Nanobody design against a Clostridium ATP-binding cassette protein

The nanobody covered a mostly helical surface of an ATP-binding cassette domain-containing protein from Clostridium, where hydrophobic side chains lay among charged and polar ones. All structures and outcomes described here were computed, with designs judged at the predicted interface, and none was measured.

Target sequence: MIEIRRLNKSYKNNVIFNECTISFESNKINFLMGANGQGKTTLFKCLLNLDNYSGEILFDDYKFKDIINNIFAIYDDSPLYLNLTGLQNISIFLERKVSKHEYEAFQNILSNRILERKVREYSYGQKKILSIIIAFLKAPKYLIIDEISNGLDFETMIWLKDNLKLLSKNTTIIATGHQFEFYNNIIDNLYIINDKKIVQVDKKFKDKGLSSVYEQFISKH

Starting nanobody: EVQLVESGGGQVETGGSLRLSCQASGSSFGSYNMAWFRQRPGKEREFVATIFGIPAVTTYGSSVKGRFTISRDNAKSTVYLQMNSLKPEDTAVYYCYALLNGRESWGQGTQVTVSS

A model of the two together, with the target as the first chain:
């Protein structure tokens, strides 16, 4: 599991987290809900060791430095190499060549013609699909997802939901986003950022739906 | 919807090997996410291995990693589970599973028994 112990994070006088202690369940889809500016991105930076903090973050009793090769992140501004092809990007992130079987499988989601073009020529949706392909090929033990459902067509969203559901059987996932219909019925656990802390929501959230929970606990204005 | 038929189960001694097969019918196989689950005596159904249709990635449960190998032959609409170094705790009913577009399909299961 991913454990957060007495997390404190501030930017000058702006306190984001204050003595935050929470755990995310292993091999589950853990969804993090909160209003914009409440600390979702700050938490992800702390989890990825991209910003300093006090307290402790453990991944199955290991620190980030010990699991750096087993964690991956997908976010809206993922750093793709725009002057390289889709295949070259995949090979760089995997640190190996793509196998013939993998190449043939990609044709169902991103055609060979697109994979062989420079990423700068990709649509916004095609760049997202490429980032998702890379994440699945890496098959990390920990996956952090920030806002990836925007701009995907309906069939691609169904494909992504199926693959995330299966991947979570052997990957601990922390995800966030505002596309609640995408995450409905696939998440295992719901967490809310509120008042500089993170709390887990009772499993009864599954009966209400994410939009209703958001309106009840987050959207008060 | 896809129909799944497992085969290749049976009895084997500890340290032995078996290969399970799952034949799929009724739709395009290459896009399906395929998996094996098992139900050990007195326990709930548990994850064994998956092979995604896209991307073609495999993942394994911790108790079987390094001993079991999942593979697929899209031309034959078949997924395989090669089980090596079998242990008595691998005794279970093994279920083939398919997922496409939110639609789940299960096989009827095949018994694997590993004797001491």
């Amino acid at each position: 599991m991913i454990e957060i112990r007495r997390l404190n994070k501030s930017y000058k006088n702006n306190v984001i987290f204050n003595e935050c202690t929470i755990s995310f369940e292993s091999n589950k889809i853990n969804f993090l809900m909160g209003a914009n500016g409440q600390g979702k991105t700050t938490l992800f930076k702390c989890l990825l060791n991209l910003d300093n903090y006090s307290g402790e973050i453990l991944f199955d009793d290991y620190k980030f430095k010990d699991i750096i090769n087993n964690i991956f992140a997908i976010y809206d501004d993922s750093p793709l190499y725009l002057n390289l092809t889709g295949l070259q990007n995949i090979s760089i992130f995997l640190e190996r060549k793509v196998s013939k079987h993998e190449y043939e499988a990609f044709q169902n989601i991103l055609s060979n013609r697109i994979l062989e073009r420079k990423v700068r020529e990709y649509s916004y949706g095609q760049k997202k699909i490429l980032s998702i392909i890379i994440a699945f090929l890496k098959a990390p033990k920990y996956l952090i997802i920030d806002e990836i459902s925007n701009g995907l067509d309906f069939e691609t969203m169904i494909w992504l939901k199926d693959n995330l559901k299966l991947l979570s059987k052997n990957t601990t996932i922390i995800a966030t986003g505002h596309q609640f219909e995408f995450y409905n019925n696939i998440i295992d656990n719901l967490y809310i950022i509120n008042d500089k802390k993170i709390v887990q929501v009772d499993k009864k959230f599954k009966d209400k739906g994410l939009s209703s929970v958001y309106e009840q606990f987050i959207s008060k204005h | 919807e896809v129909q799944l038929v497992e085969s290749g189960g049976g009895q084997v001694e500890t340290g032995g090997s078996l290969r399970l097969s799952c034949q799929a019918s009724g739709s395009s196989f290459g896009s399906y996410n395929m998996a094996w689950f098992r139900q050990r005596p007195g326990k709930e159904r548990e994850f064994v291995a998956t092979i995604f249709g896209i991307p073609a990635v495999t993942t394994y449960g911790s108790s079987v990693k390094g001993r079991f190998t999942i593979s697929r032959d899209n031309a034959k609409s078949t997924v395989y589970l090669q089980m090596n170094s079998l242990k008595p705790e691998d005794t279970a009913v093994y279920y083939c599973y398919a997922l496409l577009n939110g639609r789940e399909s299960w096989g009827q299961g095949t018994q694997v028994t590993v004797s001491s």

Numbering is sequential along each chain and follows no antibody scheme. At the start, the binder's CDR2 lay against target residues including Ile109, Leu137 and Leu167, while CDR3 met Asp162, Lys165 and Leu166. Each round changed the binder and was compared with the baseline, the best design up to then.

Round 1 made N33V+G53A+V57I, and the modelled interface deteriorated sharply. Binder Asn33 in CDR1 had touched target Leu166, and Val57 in CDR2 had touched Leu137, while Gly53 had no lasting contact. The variant could not be placed reliably, which left the cause unclear.

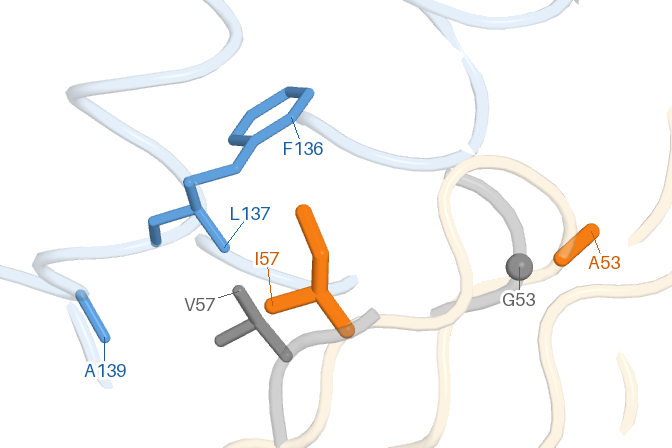
V57I and G53A near target Phe136, Leu137 and Ala139, with old side chains gray, new ones orange and target residues blue. In every panel, a dashed line is a polar contact in that particular model; a bond that most other predictions lack is treated as absent in the text.

Round 2, T50R+L100R+G102L, came out far ahead in the prediction. In CDR2, Thr50 had only grazed target Leu166, whereas Arg50 lay against Leu166 and Leu167 and hydrogen-bonded to the Leu166 backbone. In CDR3, Leu102 kept the glycine's backbone hydrogen bond to target Asp162 and added packing against Lys161, Lys165, Asn185 and Ile186. Lysine's long hydrocarbon stem can suit a leucine neighbor. Position 100 remained peripheral, so the added reach at 50 and 102 probably mattered more. All three changes entered the baseline.

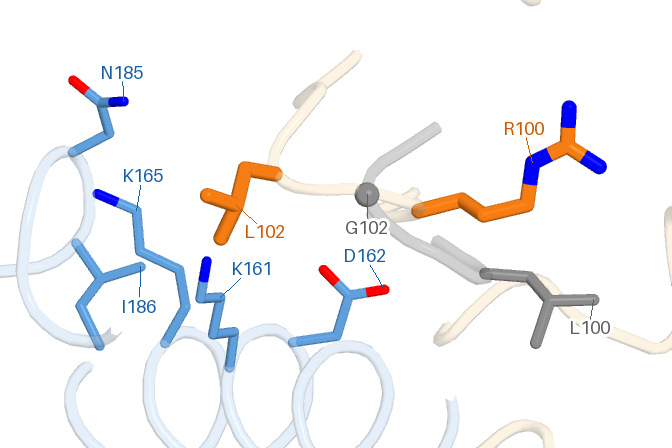
G102L and L100R beside target Lys161, Asp162, Lys165, Asn185 and Ile186.

With R50H+L99Y+N101E, round 3 ranked far worse. Binder Leu99 had rested on target Asp162, Lys165 and Leu166, and Asn101 had made a backbone hydrogen bond to Asp162. No dependable pose emerged. Tyrosine may have crowded the site, or glutamate repelled Asp162, while histidine lacked Arg50's reach.

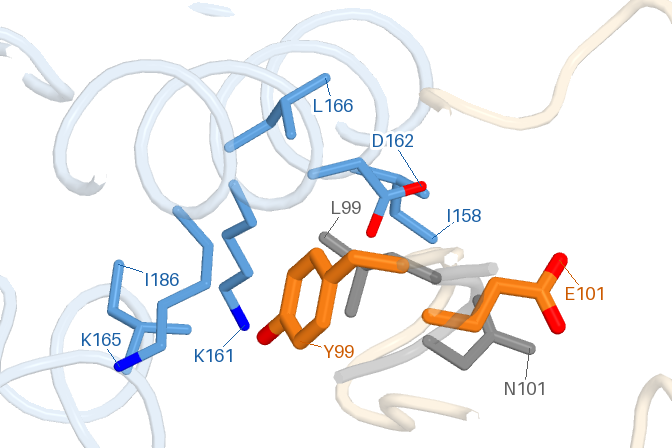
L99Y and N101E near target Lys161, Asp162, Lys165 and Leu166.

In round 4, P55R+R100Y+N101M was much less likely to bind, by the model, and its placement was uncertain. Pro55 in CDR2 had nestled against target Ala105, Phe106, Ile109 and Trp159. A long, charged arginine plausibly suited that hydrophobic patch poorly, though the two CDR3 changes beside target Asp162 could also have contributed.

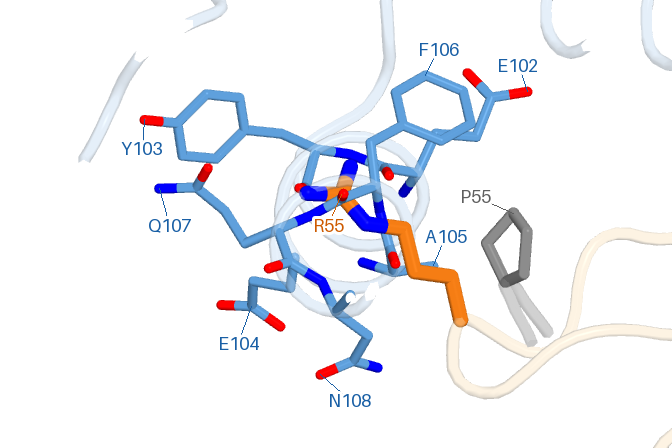
P55R laid onto the earlier pose, near target Ala105, Phe106 and Asn108.

Round 5 tried P55K+T59R+L99V, which was predicted to be strongly deleterious. Again a charge replaced the binder's proline, and no clear pose resulted. Valine also shortened the side chain facing target Leu166, and arginine added bulk where Thr59 had brushed target Phe136 and Ala139.

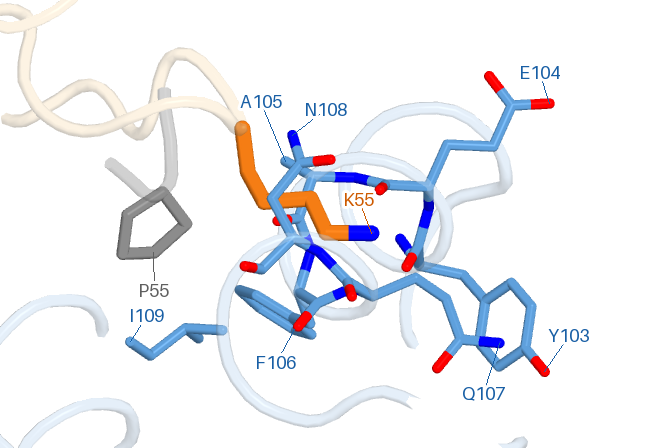
P55K superimposed on the earlier pose, near target Ala105, Phe106 and Ile109.

Y97W+L99R+L102D came out far behind in the prediction in round 6, without a trustworthy pose. Binder Tyr97, which had contacted target Leu166 and Lys169, grew larger, and both CDR3 leucines became charged. The target offered opposite charges nearby, but these residues seemed to need hydrocarbon packing more than ion pairs.

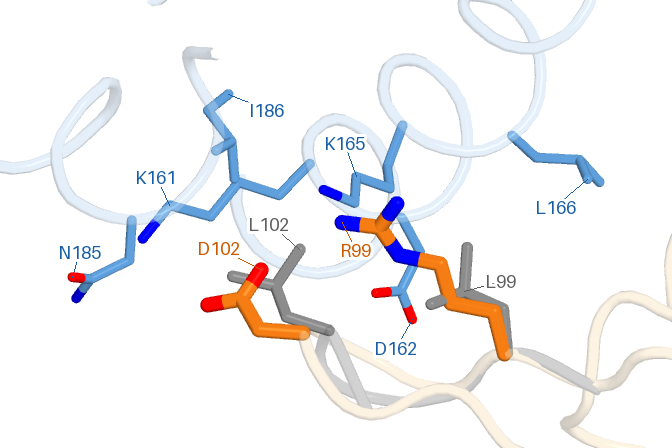
L102D and L99R laid onto the earlier pose, near target Lys161, Asp162, Lys165 and Leu166.

Round 7, N33V+T59S+N101A, ranked worse. Binder Val33 still touched target Leu166, Ser59 stayed at the margin, and Ala101 kept the hydrogen bond to Asp162, which needed only backbone. The unchanged Leu99 lost its contact with Leu166, so a small shift in packing may have been the cost.

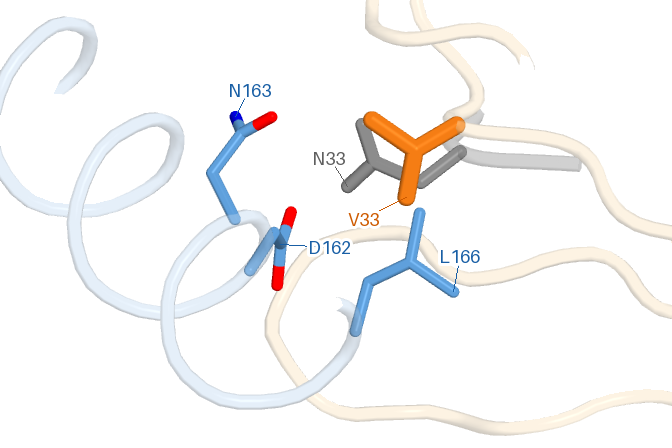
N33V beside target Asp162, Asn163 and Leu166.

Under A35W+Y97V+L102Q in round 8, the modelled interface deteriorated greatly, and the binder found no reliable position. Tryptophan may have overfilled the space between CDR1's Ala35 and target Leu166. Valine removed the ring that had reached target Lys169, and glutamine put a polar group where leucine had met Ile186.

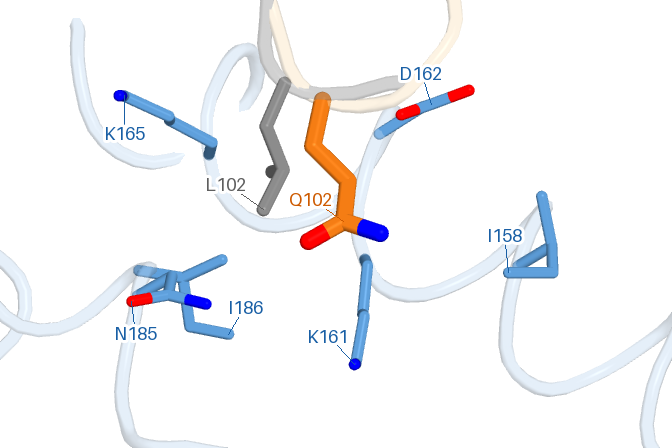
L102Q near target Lys161, Lys165, Asn185 and Ile186.

Round 9 introduced G30S+R50G+I54F, and the modelled interface improved. In CDR2, Ile54 had contacted target Asn108 and Ile109. Phe54 spread further, onto Ala105, Phe106 and Trp159, and added a backbone hydrogen bond to Asn163 alongside the existing one to Trp159. Binder Asn33 also gained hydrogen bonds to Asp162 and Asn163. Neither Ser30 nor Gly50 made steady contact, so the ring's wider coverage may have outweighed the loss of Arg50. This design became the baseline.

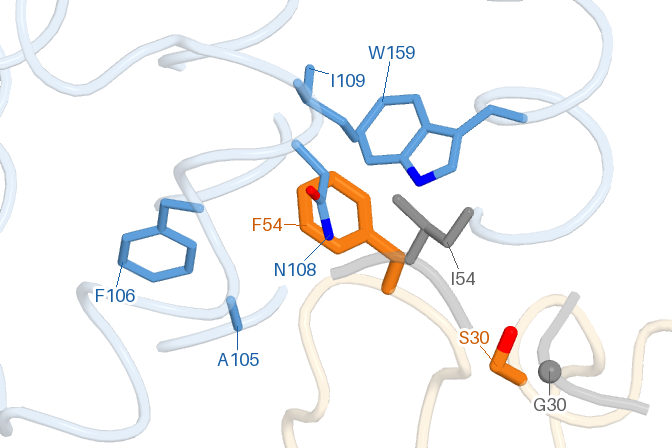
I54F and G30S, with target Ala105, Phe106, Asn108, Ile109 and Trp159.

In round 10, F52N+L99W+N101D was predicted to be highly deleterious, and the pose was unresolved. Phe52 in CDR2 had covered target Asn163, Leu166 and Leu167, a largely hydrophobic surface that asparagine would probably cover poorly. Extra bulk at binder position 99 and an acid beside target Asp162 were other possible costs.

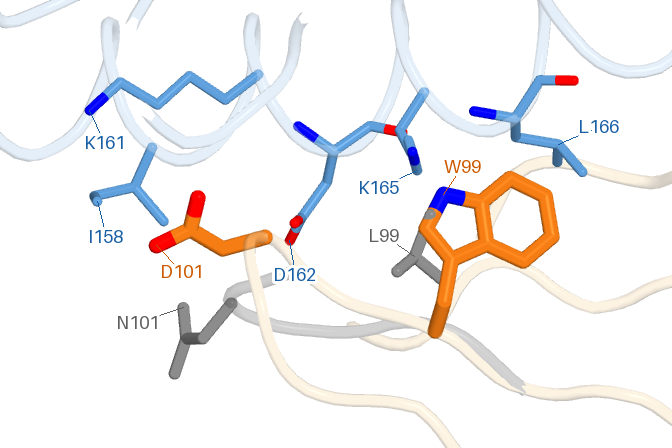
L99W and N101D placed on the earlier pose, near target Asp162, Lys165 and Leu166.

G50R+F52Y+G53A, in round 11, was more likely to bind, by the model. Binder Arg50 recovered its contacts with target Leu166 and Leu167 and also hydrogen-bonded to Asn170. Arginine seemed to suit this spot by pairing a hydrocarbon stem with a polar tip. Tyr52 kept a ring against Asn163 and Leu166, while Ala53 made no steady contact. Binder Thr59 gained packing on Leu137 and Ala139, although Asn33 lost its hydrogen bonds. The three changes were carried forward, and G53A, also present in round 1, was evidently tolerable here.

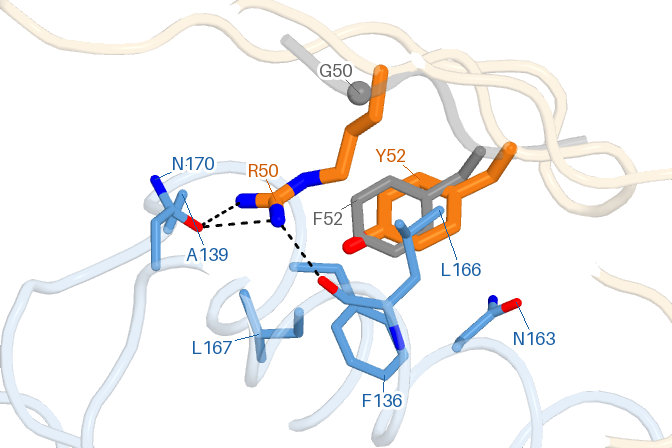
F52Y and G50R beside target Asn163, Leu166, Leu167 and Asn170.

Round 12 made F54V+Y97G+L99H and ranked much worse, with no convincing pose. The binder gave up the ring lying on target Ile109 and Trp159 and the ring reaching Lys169, while its leucine against Leu166 became more polar. Lost packing in both loops was a likely explanation.

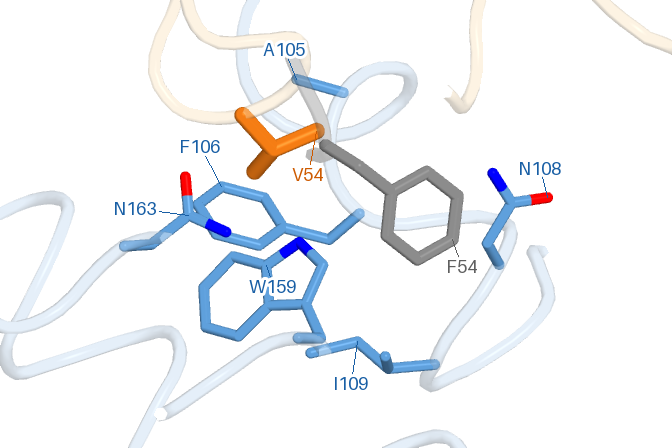
F54V near target Asn108, Ile109, Trp159 and Asn163.

For R50L+Y52I+R100F in round 13, the prediction put the design far behind. Binder Leu50 and Ile52 both contacted target Phe136 and Leu166, but the arginine's hydrogen bonds vanished, and Phe100 remained peripheral. Binder Phe54 lost its packing on Trp159, and its backbone hydrogen bond moved from Asn163 to Trp159. Greater hydrophobicity apparently could not make up for the altered fit.

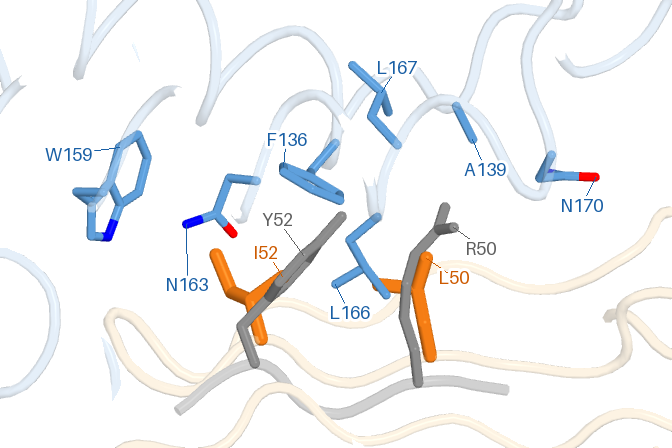
R50L and Y52I near target Phe136, Asn163, Leu166 and Asn170.

Round 14, Y52I+F54H+L99W, was far less likely to bind, by the model, and could not be positioned reliably. The binder lost its ring over target Leu166, took a more polar one beside Ile109 and Trp159, and gained bulk at position 99. Any of these might have disturbed the packing.

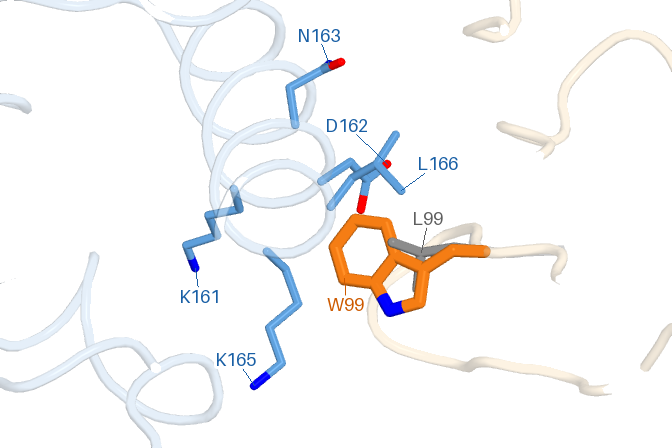
L99W near target Asp162, Lys165 and Leu166.

With N33D+Y52W+L102M in round 15, the modelled interface deteriorated severely, leaving no settled pose. Aspartate at binder position 33 brought negative charge near target Asp162. Tryptophan may have been too large beside Asn163 and Leu166, and flexible methionine may have fitted less snugly than leucine against Ile186.

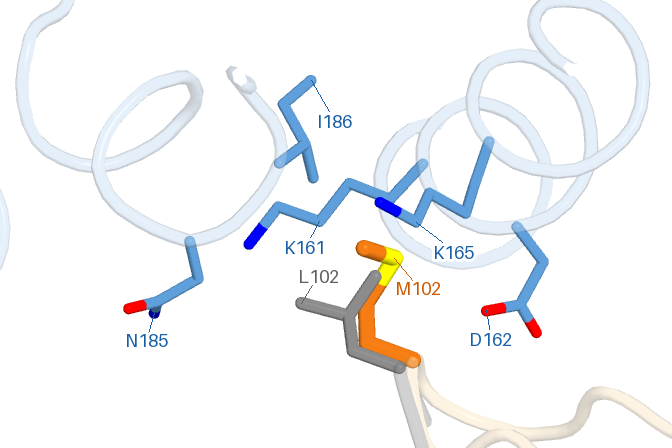
L102M near target Lys161, Lys165, Asn185 and Ile186.

Round 16 combined L99K+N101D+L102F and ranked far worse, again with uncertain placement. Binder Lys99 would have faced target Lys165, and Asp101 would have faced Asp162, so like charges may have repelled. Phenylalanine may also have outgrown the space Leu102 had filled.

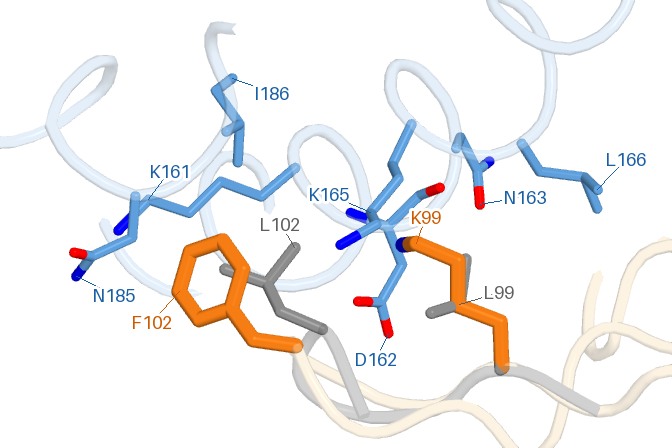
L102F and L99K laid onto the earlier pose, near target Lys161, Asp162, Lys165, Leu166 and Ile186.

The best design overall came from round 11. It carried G30S+T50R+F52Y+G53A+I54F+L100R+G102L, ranked far better than the start and had a confidently predicted interface.

Final nanobody: EVQLVESGGGQVETGGSLRLSCQASGSSFSSYNMAWFRQRPGKEREFVARIYAFPAVTTYGSSVKGRFTISRDNAKSTVYLQMNSLKPEDTAVYYCYALRNLRESWGQGTQVTVSS

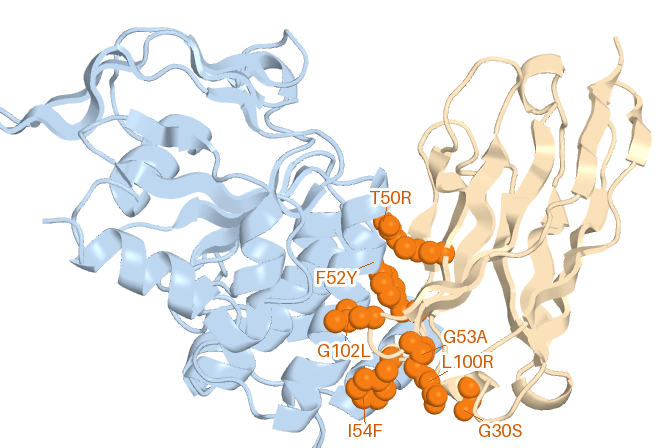
The whole final complex, with the target pale blue, the binder pale orange and side chains that differ from the start as orange spheres.

Since changes always came in groups, the preferences at single positions remained inferences. In the binder's CDR2, the predictions favored Phe54 and Pro55 against target Ile109 and Trp159, and phenylalanine or tyrosine at 52 over Leu166. Arg50 was useful for reaching Leu166, Leu167 and Asn170, though not indispensable. In CDR3 they favored Tyr97 against Leu166 and Lys169, Leu99 against Lys165 and Leu166, and Leu102 reaching Ile186, with the backbone at 101 and 102 bonded to Asp162. The predictions argued against charge at binder positions 55, 99 and 102, acids near target Asp162, smaller residues in place of the contacting rings, and resizing either CDR3 leucine.